# Reading an Acidic Helix: An Antibody Against a CsbD-like Domain

How does an antibody hold a surface that is crowded with charge and offers very little grease? Our target is a CsbD-like domain-containing protein from bacteria. The site is mostly helical: Asp26, Asp27, Asp30 and Glu33 make it acidic, Val31 gives it a small greasy spot, and Lys14, Lys23 and Arg46 add positive charge around it. A binder has to answer each of these without putting like charge against like.

Target: MNEDRVQGKWKQMKGALKSRWGKLTDDDLDVIEGQKDQLVGKVQERYGIAKDEAQKQVDEWNRVNRDAEMREAEAERQRKAS

Starting antibody, heavy-chain then light-chain variable domain: VH: EVQLQQSGAELVKPGASVKLSCTASGFTSKNDFMHWVKQRPEQGLEWIGRILLELNIIKYDPKFQGKATITADTSSNTAYLQLSSLTSEDTAVYYCAREENALYWGQGTTLTVSS VL: DIVLTQSQKFMSTSVGDRVSVTCKASQNVYIHLAWYQQKPGQSPKALIYSASKRASGVPDRFTGSGSGTDFTLTISNVQSEDLAEYFCQQSLRSLRTFGGGTKLEIK

In silico complex, binder last:
Amino acid sequence: MNEDRVQGKWKQMKGALKSRWGKLTDDDLDVIEGQKDQLVGKVQERYGIAKDEAQKQVDEWNRVNRDAEMREAEAERQRKAS
Amino acid sequence: EVQLQQSGAELVKPGASVKLSCTASGFTSKNDFMHWVKQRPEQGLEWIGRILLELNIIKYDPKFQGKATITADTSSNTAYLQLSSLTSEDTAVYYCAREENALYWGQGTTLTVSS
Amino acid sequence: DIVLTQSQKFMSTSVGDRVSVTCKASQNVYIHLAWYQQKPGQSPKALIYSASKRASGVPDRFTGSGSGTDFTLTISNVQSEDLAEYFCQQSLRSLRTFGGGTKLEIK
Repeated sequence: MNEDRVQGKWKQMKGALKSRWGKLTDDDLDVIEGQKDQLVGKVQERYGIAKDEAQKQVDEWNRVNRDAEMREAEAERQRKAS
Repeated sequence: EVQLQQSGAELVKPGASVKLSCTASGFTSKNDFMHWVKQRPEQGLEWIGRILLELNIIKYDPKFQGKATITADTSSNTAYLQLSSLTSEDTAVYYCAREENALYWGQGTTLTVSS
Repeated sequence: DIVLTQSQKFMSTSVGDRVSVTCKASQNVYIHLAWYQQKPGQSPKALIYSASKRASGVPDRFTGSGSGTDFTLTISNVQSEDLAEYFCQQSLRSLRTFGGGTKLEIK
């Protein structure tokens, strides 16, 4: 169960990464799956942008993704409480 | 200079299995992808699969699921391709290739499957 | 699967000519396209990666161009040693695919 949930979350995260950064390859995503700190570097490489700009994009994506997860969790609690 | 040394030519009978090897020297990248590619004169280049050596992440072309098994020994920087239930359709040259920015190919291993 | 189509299977040219080999992808592959040269009896050799960057040791008469779905390998000032088959390959997806190849003959 926890292993299935972790695998399902990675599949969702991979889809979101491809949506946000279409220039990332499947190999890039496999590297990021094993080493999450590689995301900034891969974005920098594929988009040819400065490291601080890549970091800014990743930080904003993390914030938006975290906010979406929090809204989904709150909606689920409200469904269960009614 | 990337150097890949593949195992020698094989002559095998139908129904047998074979394990081909590919040893890399001079590789130091932590993102080492090793690929296997099949080549027949009329069929061109067919990608079999690849392994990300350090993380043991393996992907196959569905056409080779059940036919091919890719493994690796990272201590010896060696990748392996095992082919099972051999038929005449498996007669081909098999290349390993290391990927950096492109594929850098070994010398090839000729496999002949013959009665 | 991303299908790579090299519409010309066979091309004939003369020393000193300029030829272009084309590759069309069935989907956007951005710049994740490479070109390989395979001389008779030899392994493929990398020529171009990331659509337009020459691999180490490749003469500057080989140039790659294009992005997205339409790619071209151009050989300027063709030499007799350029007799080979040329393949494109995409690396956007883990499932790598190759073009069917273009055989270049020197008259």

Residues are numbered straight along each chain. The structures are computer models, and whether a change helps or hurts binding is likewise a computed prediction that no experiment has checked.

In the starting model, heavy-chain Arg50 forms salt bridges with target Asp27 and Asp30, and light-chain Arg96 forms one with Asp27. Heavy-chain Phe33 and Leu52 lie against Val31. Light-chain Tyr30 and His32 cover the loop around Lys23. One feature looks awkward: heavy-chain Glu99 sits near Asp27, negative beside negative.

## Round 1: heavy-chain leucine 52 to tyrosine, light-chain histidine 32 to tyrosine, light-chain serine 94 to alanine

This trio outperforms the starting design in silico, so all three changes become the baseline. Heavy-chain Leu52 touches only Val31; Tyr52 reaches Asp30 as well. In the first light-chain loop, Tyr32 keeps the hydrogen bond to the backbone of Lys23 and the contacts with Thr25 and Arg46, and adds contact with the Lys23 side of the loop. Light-chain Ala94 keeps its own backbone's hydrogen bond to Asp26 and now also rests against that residue. The larger aromatic surfaces may help, but the three changes arrive together and can't be ranked.

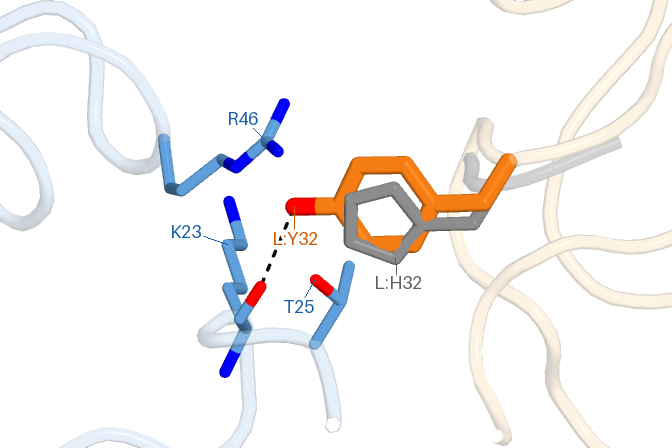
Light-chain histidine 32 to tyrosine near target Lys23, Thr25 and Arg46, with the old side chain in gray, the new one in orange and target residues in blue. The close-ups each come from a single predicted structure, whose polar contacts are dashed; the text counts only contacts that most of the models share.

## Round 2: light-chain leucine 92 to isoleucine

On its own, this change is disfavored by the calculation, and Leu92 stays. The residue sits in the third light-chain loop, against Thr25, with a backbone-to-backbone hydrogen bond to Asp26. Isoleucine keeps both contacts, and elsewhere heavy-chain Glu54 even picks up a hydrogen bond to Gln35. The listed contacts therefore don't explain the drop.

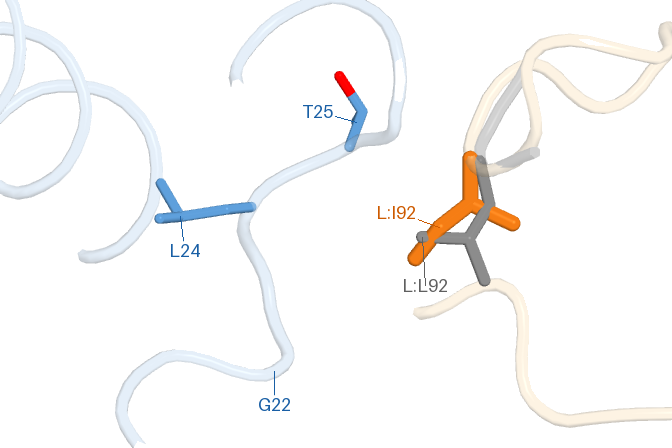
Light-chain leucine 92 to isoleucine, shown with target Gly22, Leu24 and Thr25.

## Round 3: light-chain leucine 92 to aspartate

Same position, very different chemistry: predicted binding is much weaker, and the baseline holds. With Asp92 the model no longer settles on a trustworthy arrangement of the complex, so there are no new contacts to read. A plausible reason is charge, since the change swaps a greasy side chain for a negative one beside target Asp26.

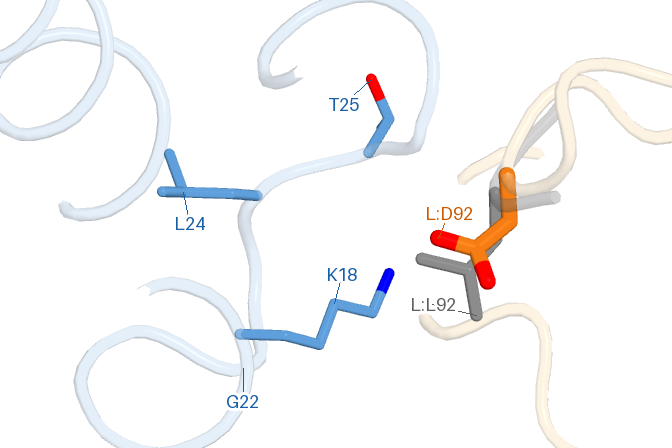
Light-chain leucine 92 to aspartate, shown with target Lys18, Gly22, Leu24 and Thr25.

## Round 4: heavy-chain leucine 55 to serine, light-chain arginine 93 to serine, light-chain arginine 96 to leucine

The combination is a far poorer predicted binder and is dropped. In the baseline, heavy-chain Leu55 lies against Gly34, light-chain Arg93 sits near Lys18, a like-charge neighbor, and light-chain Arg96 holds its salt bridge with Asp27. The variant gives no dependable interface. Losing the positive charge opposite Asp27 is a reasonable suspect, but with three changes at once it is only a suspect.

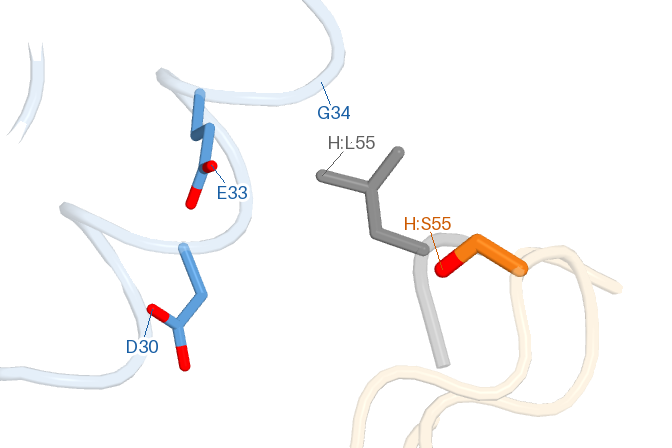
Heavy-chain leucine 55 to serine, laid onto the earlier design's pose, with target Asp30, Glu33 and Gly34.

## Round 5: heavy-chain isoleucine 57 to tyrosine, light-chain tyrosine 30 to histidine, light-chain alanine 94 to tyrosine

This set underperforms badly in silico, and the baseline is unchanged. Here we do get contacts to compare. Heavy-chain Tyr57 still touches Asp30, as Ile57 does. Light-chain His30 keeps Lys23 but loses Gly22. Light-chain Tyr94 keeps its backbone hydrogen bond to Asp26 but loses the side-chain contact there. The smaller light-chain contact may contribute, though these modest losses hardly account for so large a fall.

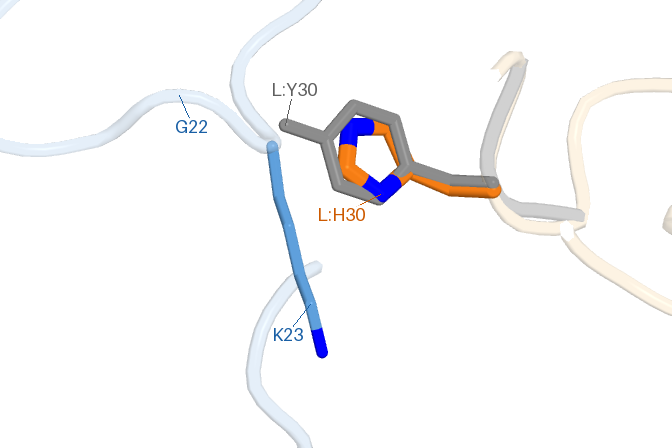
Light-chain tyrosine 30 to histidine, shown with target Gly22 and Lys23.

## Round 6: heavy-chain isoleucine 57 to valine, light-chain tyrosine 30 to glutamine, light-chain serine 91 to aspartate

Again the calculation strongly disfavors the set, and nothing is carried forward. Before the change, heavy-chain Ile57 rests on Asp30, light-chain Tyr30 covers Gly22 and Lys23, and light-chain Ser91 only grazes Thr25. Afterward the model has no reliable placement. One possible factor is that glutamine lacks tyrosine's aromatic ring, but this round can't separate that from the other two changes.

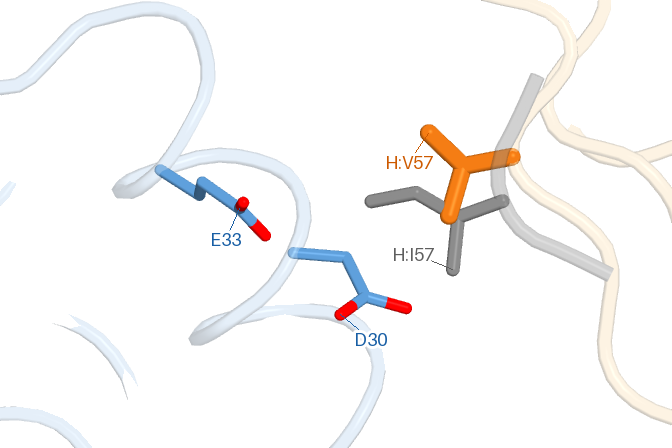
Heavy-chain isoleucine 57 to valine, laid onto the earlier design's pose, with target Asp30 and Glu33.

## Round 7: light-chain arginine 96 to glutamine

One change, and predicted binding is far weaker; Arg96 stays. This is a cleaner test than round 4. Arg96 forms a modelled salt bridge with Asp27, and glutamine, though polar, is uncharged and can't replace it. The model loses its confident interface, which fits the idea that this spot needs positive charge.

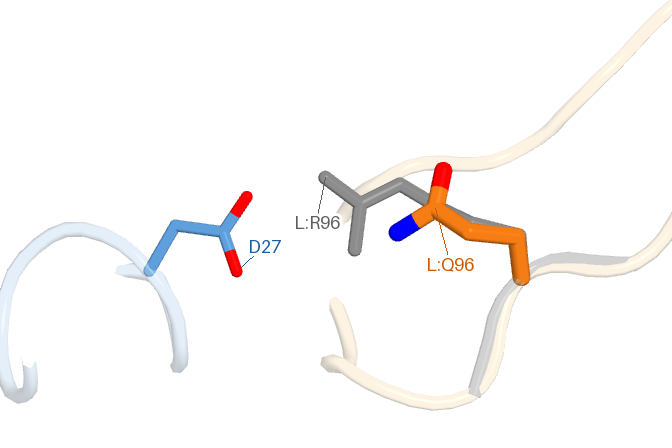
Light-chain arginine 96 to glutamine, laid onto the earlier design's pose, with target Asp27.

## Round 8: heavy-chain leucine 55 to tyrosine, light-chain tyrosine 32 to aspartate, light-chain arginine 93 to threonine

The trio is predicted to bind much worse, so the baseline stands. Light-chain Tyr32 gives up its hydrogen bond to the Lys23 backbone and its contacts with Lys23, Thr25 and Arg46, while heavy-chain Leu55 gives up Gly34. Aspartate might be expected to like the nearby positive charges, yet no credible complex appears. Perhaps the lost aromatic surface matters more, but the blame remains shared.

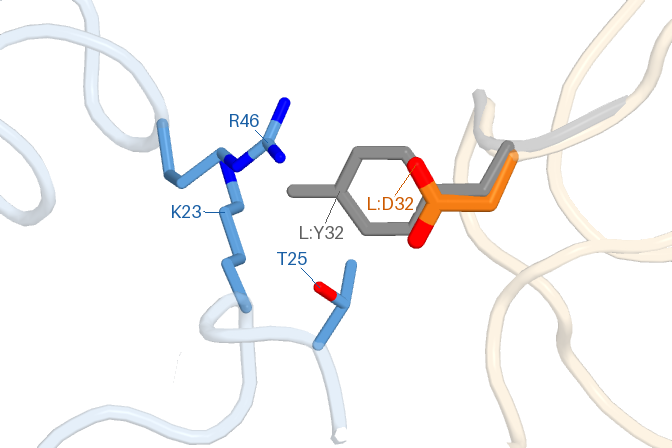
Light-chain tyrosine 32 to aspartate, laid onto the earlier design's pose, with target Lys23, Thr25 and Arg46.

## Round 9: light-chain tyrosine 30 to glutamate

Now the neighboring tyrosine is tested alone, and the calculation disfavors the change by a wide margin. Tyr30 lies over Gly22 and Lys23. Glutamate offers a charge opposite to that of Lys23, yet the modelled interface becomes unreliable. The inference is that the ring's broad contact is worth more here than a matching charge.

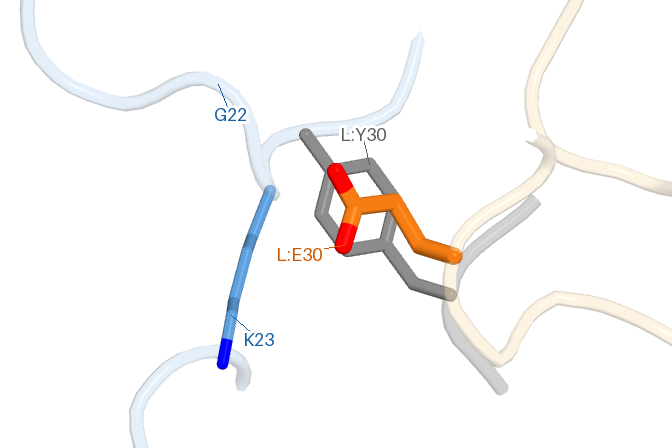
Light-chain tyrosine 30 to glutamate, shown with target Gly22 and Lys23.

## Round 10: heavy-chain arginine 50 to lysine, heavy-chain tyrosine 52 to valine, light-chain arginine 93 to asparagine

This combination is a much poorer predicted binder, and the baseline stays put. Heavy-chain Arg50 bridges Asp27 and Asp30, and Tyr52 touches Asp30 and Val31. Lysine keeps the positive charge at 50, but valine is much smaller than tyrosine at 52, and that lost surface may count. No firm pose survives to show which change does the damage.

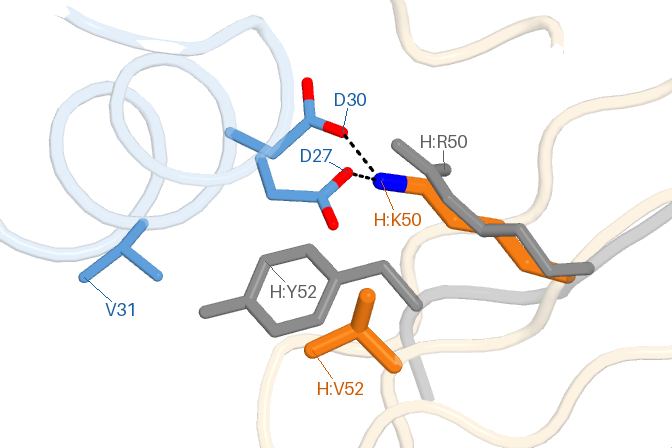
Heavy-chain arginine 50 to lysine and tyrosine 52 to valine, shown with target Asp27, Asp30 and Val31.

## Round 11: heavy-chain glutamate 99 to leucine

This single change is favored by the calculation and joins the baseline. Glu99, in the third heavy-chain loop, is the awkward residue from the opening, negative beside Asp27. Leu99 makes no lasting contact with the target, so the likely benefit is the removal of a repulsion. The relief is partial: the next residue, Glu100, now sits close to Asp27.

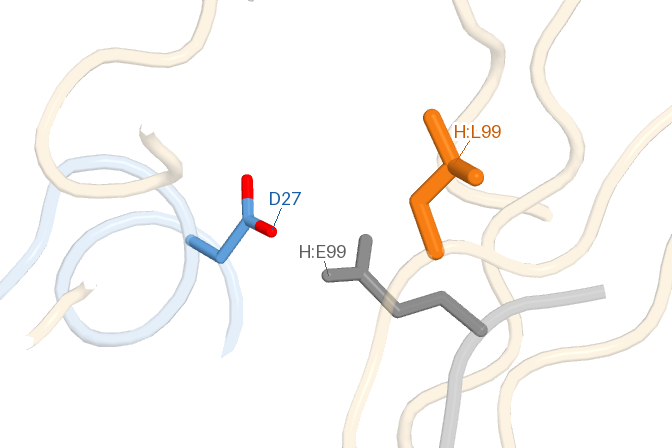
Heavy-chain glutamate 99 to leucine, shown with target Asp27.

## Round 12: heavy-chain tyrosine 52 to tryptophan, light-chain tyrosine 30 to isoleucine, light-chain serine 91 to methionine

Measured against the new baseline, the set is predicted to bind far worse and is set aside. Heavy-chain Trp52 is still aromatic, but bulkier than the tyrosine that meets Asp30 and Val31. Light-chain Ile30 is greasy but has no ring to spread over Gly22 and Lys23. Either misfit could contribute; without a dependable model, we can't say which.

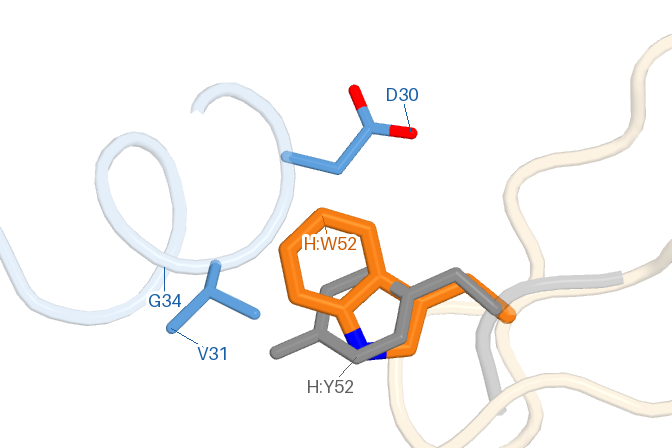
Heavy-chain tyrosine 52 to tryptophan, laid onto the earlier design's pose, with target Asp30, Val31 and Gly34.

## Round 13: heavy-chain arginine 50 to histidine

Alone at position 50, histidine underperforms in silico, and arginine is retained. Arg50 forms salt bridges with Asp27 and Asp30; His50 merely grazes Asp27. Histidine is shorter and usually carries little positive charge, a simple likely reason for the weaker prediction.

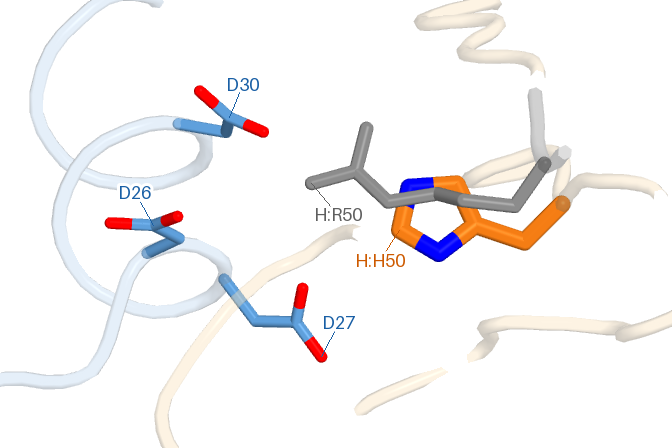
Heavy-chain arginine 50 to histidine, shown with target Asp26, Asp27 and Asp30.

## Round 14: light-chain isoleucine 31 to valine

The calculation sees essentially no difference, and the baseline keeps isoleucine. Neither side chain has a steady contact with the target, and the two are close relatives in size and greasiness, so a flat result is unsurprising.

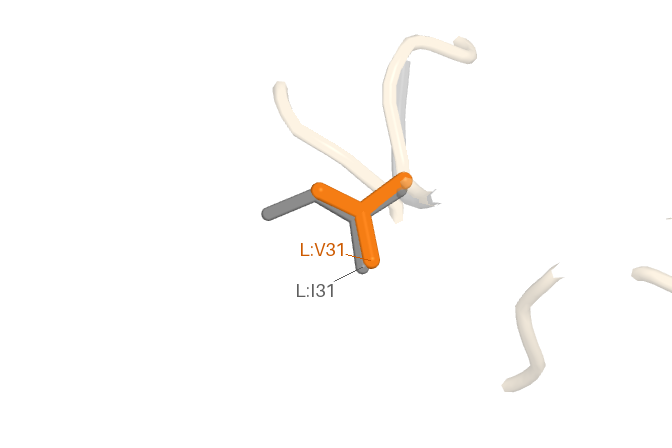
Light-chain isoleucine 31 to valine, with no target residue close enough to be drawn.

## Round 15: heavy-chain serine 29 to isoleucine, heavy-chain glutamate 54 to lysine, heavy-chain leucine 55 to asparagine

Together these changes give stronger predicted binding, and all three enter the baseline. Ile29, like Ser29, has no steady target contact. Glu54 only brushes Gln35, whereas Lys54 hydrogen-bonds to it and lies against it. Asn55 keeps Leu55's contact with Gly34 and adds hydrogen bonds to Gln35 and to the backbone of Asp30 and Val31. Nearby, Tyr52 gains a hydrogen bond to Gln35, and Ile57 now touches Glu33. Polar side chains plausibly suit this polar end of the site, though the gain belongs to the group.

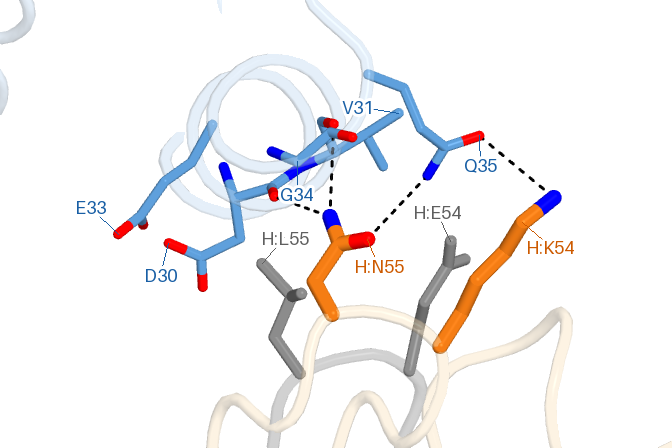
Heavy-chain leucine 55 to asparagine and glutamate 54 to lysine, shown with target Asp30, Val31, Glu33, Gly34 and Gln35.

## Round 16: heavy-chain tyrosine 52 to glutamate, heavy-chain isoleucine 57 to valine, light-chain tyrosine 32 to proline

The calculation disfavors this set heavily, and the baseline is kept. Heavy-chain Tyr52 touches Val31 and hydrogen-bonds to Gln35; Glu52 brings negative charge toward an acidic helix. Light-chain Pro32 has neither tyrosine's ring nor its hydroxyl. Both are plausible liabilities, but the model offers no trustworthy contacts to divide the blame.

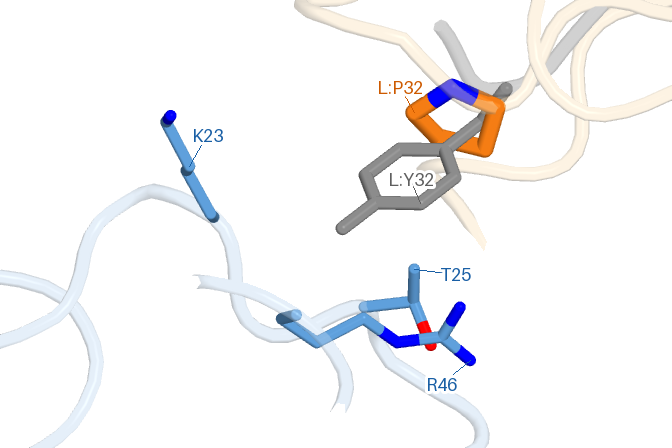
Light-chain tyrosine 32 to proline, shown with target Lys23, Thr25 and Arg46.

## Where the baseline ends up

The best design is therefore the one from round 15. It carries heavy-chain Ile29, Tyr52, Lys54, Asn55 and Leu99, with light-chain Tyr32 and Ala94. It is a far better predicted binder than the starting antibody, and confidence in its modelled interface is moderate.

Final antibody, heavy-chain then light-chain variable domain: VH: EVQLQQSGAELVKPGASVKLSCTASGFTIKNDFMHWVKQRPEQGLEWIGRIYLKNNIIKYDPKFQGKATITADTSSNTAYLQLSSLTSEDTAVYYCARLENALYWGQGTTLTVSS VL: DIVLTQSQKFMSTSVGDRVSVTCKASQNVYIYLAWYQQKPGQSPKALIYSASKRASGVPDRFTGSGSGTDFTLTISNVQSEDLAEYFCQQSLRALRTFGGGTKLEIK

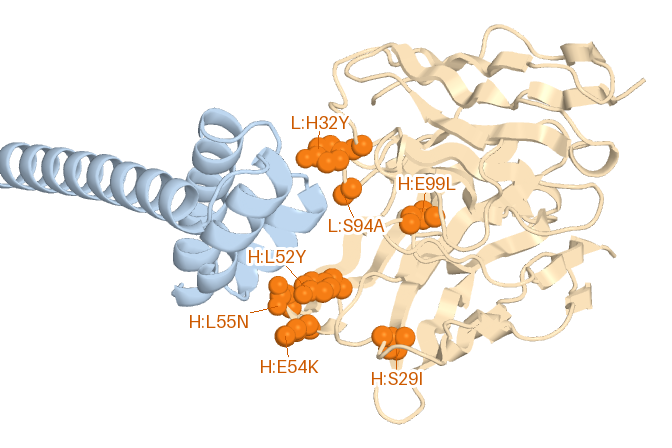
The whole final complex, with the target in pale blue, the binder in pale orange and the side chains that differ from the start as orange spheres.

## What this target wants from a binder

The predictions favor positive charge facing the aspartates. Light-chain Arg96 has the clearest support, since glutamine alone is strongly disfavored. Heavy-chain Arg50 also earns its place: histidine alone is worse, while lysine fails only in company and remains unresolved. The reverse holds for negative charge: removing heavy-chain Glu99 near Asp27 is favored, and aspartate at light-chain 92 is strongly disfavored.

Around Lys23, the predictions favor aromatic surface. Light-chain Tyr30 is backed by the single change to glutamate; histidine, glutamine and isoleucine also fail there, but in mixed sets. Tyrosine at light-chain 32 and heavy-chain 52 fits the same picture with less certainty, because every test at those positions comes with other changes. Light-chain 92 prefers leucine even to isoleucine, for reasons the contacts don't reveal.

Near Gly34 and Gln35, heavy-chain Lys54 and Asn55 look like a good polar match, again as part of a group. Heavy-chain Ile57 is best left alone for now, since tyrosine and valine appear only in failing sets. Light-chain 31, which doesn't touch the target, tolerates a swap to valine. For the next design, then, the predictions favor keeping the arginines and the light-chain tyrosines, keeping new acids away from the aspartates, and testing the grouped changes one at a time.